The binder covers a patch of glutathione synthase from Chryseobacterium where a short helix meets several strands and loops, a surface that mixes hydrophobic and charged side chains. All structures and binding effects here come from computation, and none has been measured.

Target sequence: MLNRNFTKAEFILNNENQYQLEFSIKEIGQGSNLTVERKNENGEYETIQAMITRLNDQIFIKWSEPFDGRLIFEK

Starting minibinder: GNKSKKIEKFTEEDKKRFRKVAEEKLEEARKEAGGSKKLQKLIDESVEASVKILNRYAKMAGEGSSADEIIEYTADHVQKLALYFVRKQ

Modelled complex:
Amino acid sequence: MLNRNFTKAEFILNNENQYQLEFSIKEIGQGSNLTVERKNENGEYETIQAMITRLNDQIFIKWSEPFDGRLIFEK
Amino acid sequence: GNKSKKIEKFTEEDKKRFRKVAEEKLEEARKEAGGSKKLQKLIDESVEASVKILNRYAKMAGEGSSADEIIEYTADHVQKLALYFVRKQ
Repeated sequence: MLNRNFTKAEFILNNENQYQLEFSIKEIGQGSNLTVERKNENGEYETIQAMITRLNDQIFIKWSEPFDGRLIFEK
Repeated sequence: GNKSKKIEKFTEEDKKRFRKVAEEKLEEARKEAGGSKKLQKLIDESVEASVKILNRYAKMAGEGSSADEIIEYTADHVQKLALYFVRKQ
């Protein structure tokens, strides 16, 4: 299993008023076994059910607010 | 070396100009963050994350956008995000 850390500062607000992150399939694979974890106030990671959408060669992680977290994935 | 299009790259001078524009737009957010070290650090991180994506905005904005227009657009995004952080709570 691989991981990719991200911070709330990396999110962009999209035209649907959702906060999103963007990753390429070359970086994280097709996303078929992708887990999104949010870092809580205690510094611990919790799995969340973020919206995952795909367009062309990119995968988008969408949530109602920006957050610190990580992706857990397999290529 | 092979030189390609200059307009799709941001120089160190362009990055300095971006930081200056962003800080001007962030004045209100930093005032609202006040003495909160957590919020001030988060604003700092947002600026640096945006510096790293200037080239992405240049490509996304299309072939008609000037460096100054892309800098302004990216700084507006940073401002919106920073205001969100300081006003969310």

In the starting model, the binder's second helix sets L42, A49 and Y57 against target K8, A9 and I12, respectively. Its third helix brings L81 to target A9, Y84 to target Y19 and P66, and F85 to target K8 and P66. Each variant edits the running best, initially this design, and is compared with it.

Problem: For the A49I and H77Q variant, in which direction does predicted binding move?

Solution: Downward. Binder A49 rests on target A9, while H77, on the third helix, grazes target I12 and L13. The variant has no reliable pose, so neither edit can be singled out.

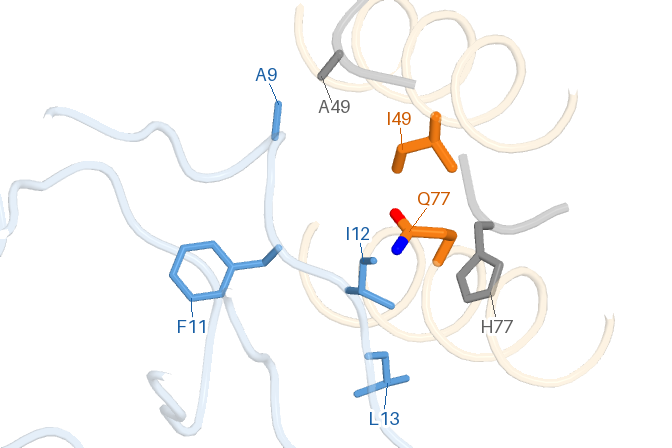
H77Q and A49I overlaid on the earlier pose near target A9, I12 and L13, with old side chains gray, new ones orange and target residues blue. Dashes in these pictures mark polar contacts in a single prediction; a bond that most other predictions lack is treated as absent in the text.

Problem: Are H77I and L81M bad news for binding?

Solution: Yes, the prediction is bad news. Isoleucine removes the polar groups at 77, and flexible methionine replaces the leucine lying on target A9. Both are hydrophobic, yet no dependable complex emerges to explain the loss.

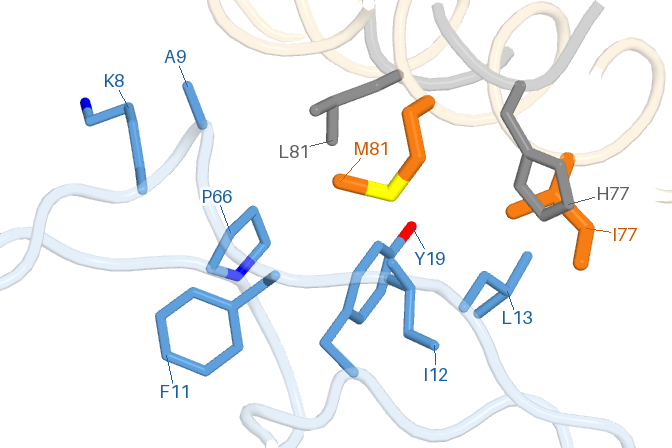
L81M and H77I near target A9, I12, L13 and Y19.

Problem: What would you expect S46F and K88N to do to binding strength?

Solution: Probably weaken it. A large ring replaces a serine that just reaches target A9, and asparagine cannot keep the salt bridge from the binder's loop residue K88 to target E65. Crowding or lost charge could matter, but the pose is uncertain.

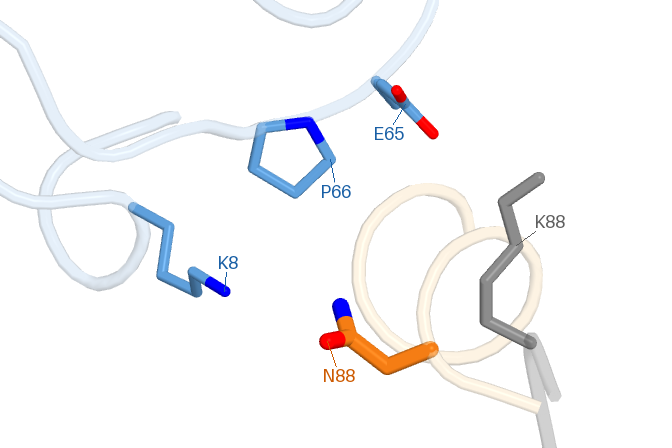
K88N overlaid on the earlier pose near target E65 and P66.

Problem: How do E45L and F85H alter the interaction?

Solution: It is predicted to diminish. Binder E45 only skims target A9, whereas F85 lies against target K8 and P66. A smaller, more polar ring may cover them poorly, though no trustworthy pose confirms this.

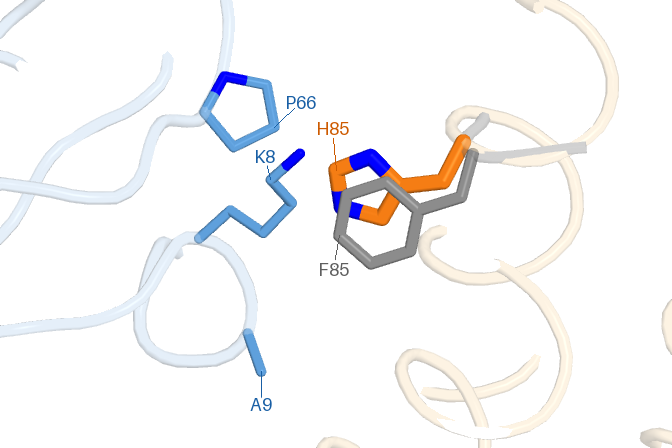
F85H overlaid on the earlier pose near target K8, A9 and P66.

Problem: Do I53R and H77Q make a better or a worse binder?

Solution: A better one, as modelled. On the second helix, I53 has no lasting target contact, but arginine reaches across to hydrogen-bond with the backbone of target E10 and lean on I12. Binder Q77 merely brushes target L13, and L81 gains target P66. The contacts point toward arginine without isolating it, and both edits enter the running best.

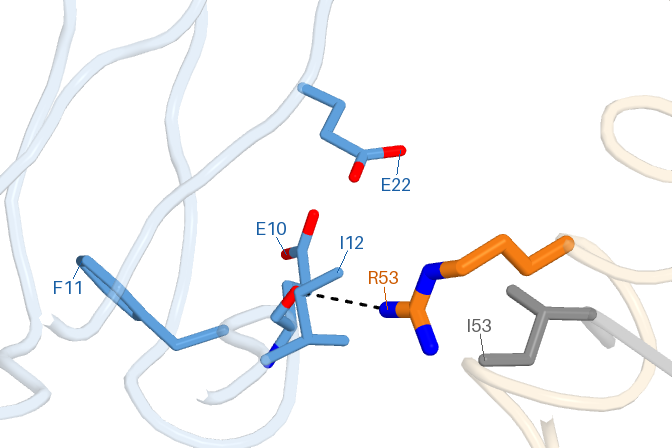
I53R near target E10, I12 and E22.

Problem: What's the verdict on E45K and F85Q?

Solution: Very unfavourable, with much weaker predicted binding. The charge at 45 reverses, and glutamine replaces the ring now covering target K8, A9 and P66. Losing that cover is a plausible cause, but the variant cannot be placed with confidence.

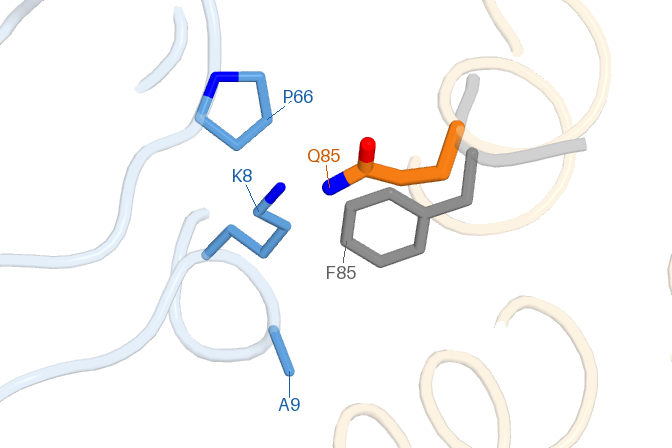
F85Q near target K8, A9 and P66.

Problem: Which way do A49V and R53E move predicted binding?

Solution: Downward. Valine firms up a faint contact with target E10, and binder M60 gains target I12 and N14. However, E53 loses both of arginine's contacts, and L81 leaves target A9. Glutamate cannot donate the backbone hydrogen bond and may be repelled by target E10.

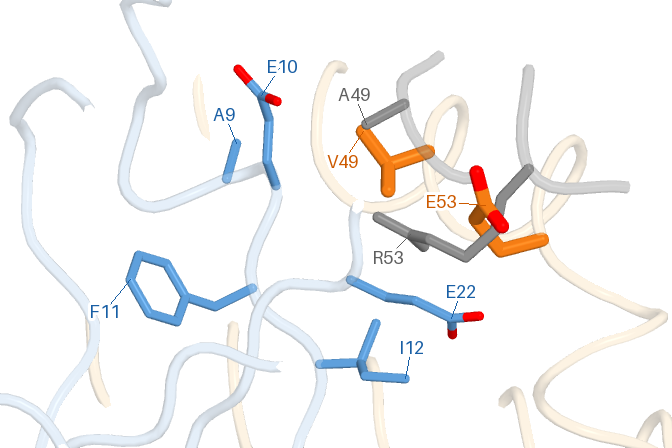
R53E and A49V near target A9, E10 and I12.

Problem: Do R56E and Y84R spell trouble for the binder?

Solution: Yes, predicted binding falls sharply. Binder R56, on the second helix, hydrogen-bonds to the backbone of target E22, which a glutamate side chain cannot do. Y84 lies on target Y19 and P66 and hydrogen-bonds to E65. With no credible new pose, the two edits cannot be separated.

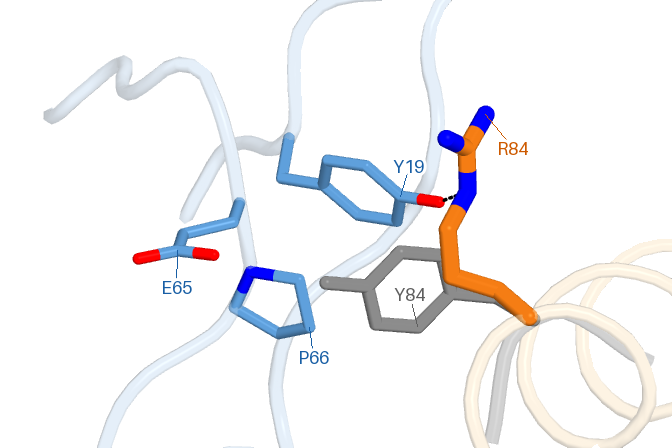
Y84R near target Y19, E65 and P66.

Problem: What should K3L and R56F do to binding strength?

Solution: Probably weaken it. Position 3, in a binder loop, stays out of steady contact. F56 lies against target E22 and Q58 but gives up the backbone hydrogen bond, and R53 slips off target I12. Nonpolar contact seems a poor substitute beside this acidic residue.

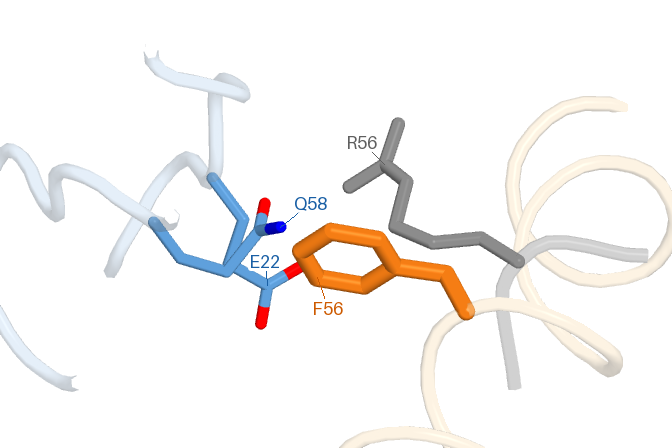
R56F near target E22 and Q58.

Problem: How is the interaction changed by E45M and Y84R?

Solution: It is greatly diminished in the prediction, which yields no reliable pose. Binder E45 has little contact to lose, so suspicion falls on removing the tyrosine from target Y19 and P66, though that edit is not tested alone.

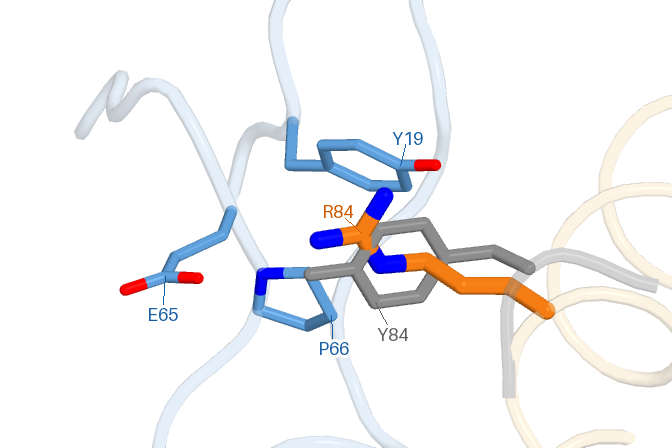
Y84R beside target Y19, E65 and P66.

Problem: Is the binder better or worse with K3S and S46V?

Solution: Better, by computation. Position 3 still makes no steady contact, while valine turns a glancing touch on target A9 into real packing, plausibly because a small hydrophobic group suits alanine's methyl. Binder Q77 gains a hydrogen bond to the backbone of target L13, although R53 loses target I12 and F85 loses target A9. Both edits are carried forward.

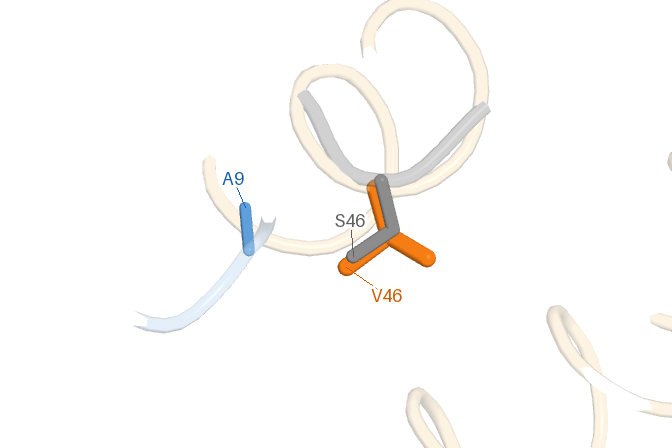
S46V beside target A9.

Problem: What's the verdict on R53K and Y84R?

Solution: Unfavourable, with weaker predicted binding. Locally, both look reasonable. Where R53 now only brushes target E10, lysine forms a salt bridge and a backbone hydrogen bond. R84 keeps target Y19 and P66, hydrogen-bonds to Y19 and pairs with E65. Elsewhere, the binder loses its R56 salt bridge to target E27, its Q77 bond to target L13 and its L81 contact with target A9, which may outweigh the gains.

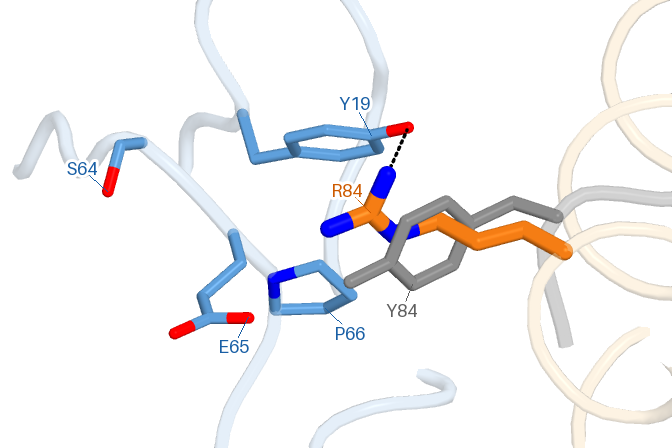
Y84R near target Y19, S64, E65 and P66.

Problem: In which direction do Y84N and F85Y shift predicted binding?

Solution: Steeply downward, with no convincing pose. Asparagine is probably too short to cover target Y19 and P66, and tyrosine adds a hydroxyl to the ring against target K8 and P66. Either could be costly.

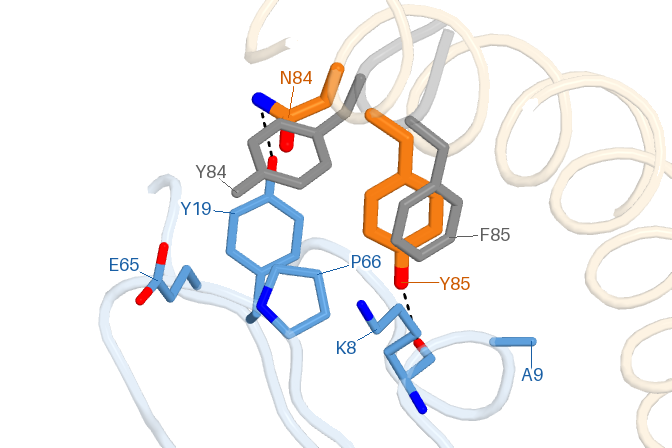
F85Y and Y84N near target K8, Y19, E65 and P66.

Problem: Are A49I and V51A bad news for binding?

Solution: No, the prediction is very good news. Binder A49 contacts target E10, and isoleucine spans both A9 and E10. Position 51 has no steady target contact either way. The pose shifts, bringing binder L42 onto target A9 and R56 onto target I12, though R56 loses target E27 and R53 nears the like-charged target R4. Since A49I also appears in the first variant, its value seems to depend on the surrounding residues. This becomes the running best.

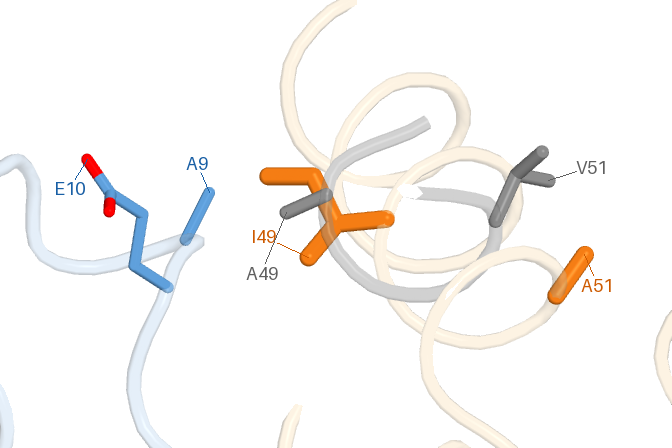
A49I and V51A near target A9 and E10.

Problem: What do you expect L42D and R56H to do to binding strength?

Solution: Probably weaken it greatly. D42 gains a salt bridge with target K8 but lets go of A9. Binder R56 contacts target I12 and holds E22 by packing, a backbone hydrogen bond and a salt bridge, whereas the shorter histidine hardly reaches E22. The salt bridges from binder R53 to target E10 and binder K59 to target E22 also vanish. One new charge pair apparently cannot repay so much.

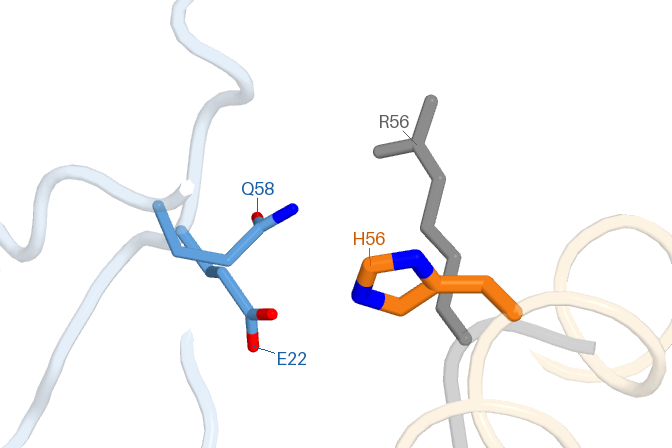
R56H near target E22 and Q58, with the old binder overlaid on the new pose.

Problem: How do R56Y and M60Y alter the interaction?

Solution: It is predicted to diminish. Y56 still lies on target E22 but loses I12 and both polar links. Y60 keeps the backbone hydrogen bond to target N15, trading methionine's contacts with target I12 and N14 for packing on N15 and a hydrogen bond to Q20. Uncovering target I12 and losing the charge pair may explain the decline.

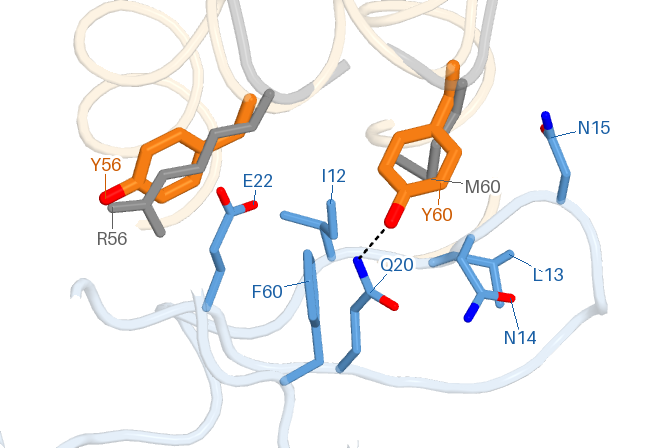
M60Y and R56Y near target I12, N14, N15, Q20 and E22.

Problem: Do Y57R and F85R give a better or a worse binder?

Solution: A far worse one, as modelled. Charged side chains replace the rings on target I12 and on target K8 and P66, and R85 might repel K8. No dependable pose is available to check this.

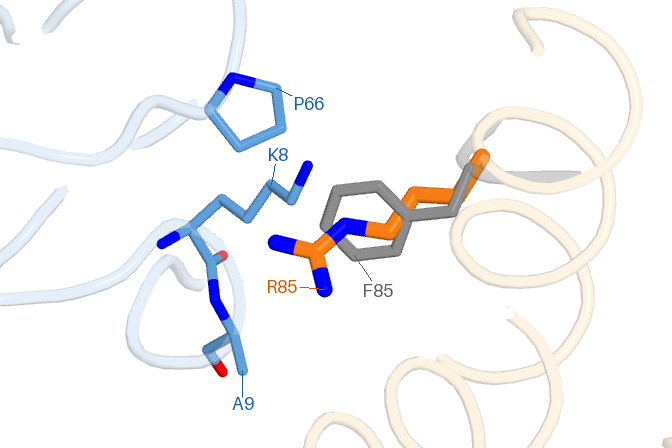
F85R overlaid on the earlier pose near target K8, A9 and P66.

The overall best design carries K3S, S46V, A49I, V51A, I53R and H77Q. It has a confidently modelled interface and is predicted to bind far better than the start.

Final sequence: GNSSKKIEKFTEEDKKRFRKVAEEKLEEARKEAGGSKKLQKLIDEVVEISAKRLNRYAKMAGEGSSADEIIEYTADQVQKLALYFVRKQ

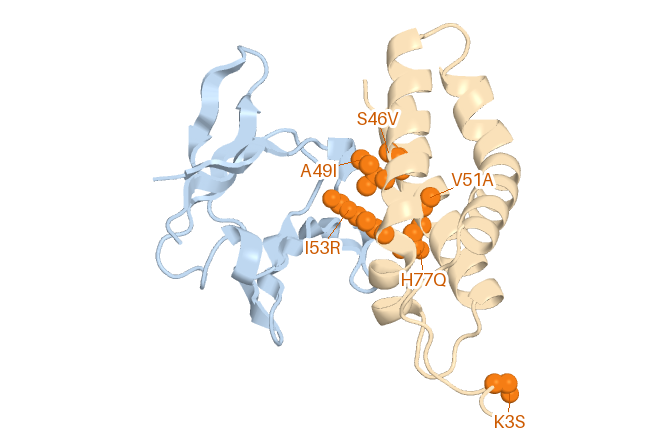
The final complex, with the target pale blue, the binder pale orange and side chains that differ from the start as orange spheres.

On this target, the predictions favor aliphatic side chains at binder positions 42, 46 and 49, covering target K8, A9 and E10. They favor arginine at 53 and 56, whose reach and charge engage both the backbone and the side chains of target E10 and E22, with K59 also pairing with E22. Binder Y57 and M60 cover target I12, while Q77 and Y73 hydrogen-bond to the target's L13 backbone and to N15, respectively.

The third helix also supplies L81 against target Y19, Y84 against target P66 and E65, and F85 against target K8 and P66. Every variant replacing R56, Y84 or F85 fares worse, so the predictions favor keeping them and avoiding acids at 42, 53 and 56. Because all edits come in pairs, these preferences are inferences about individual positions.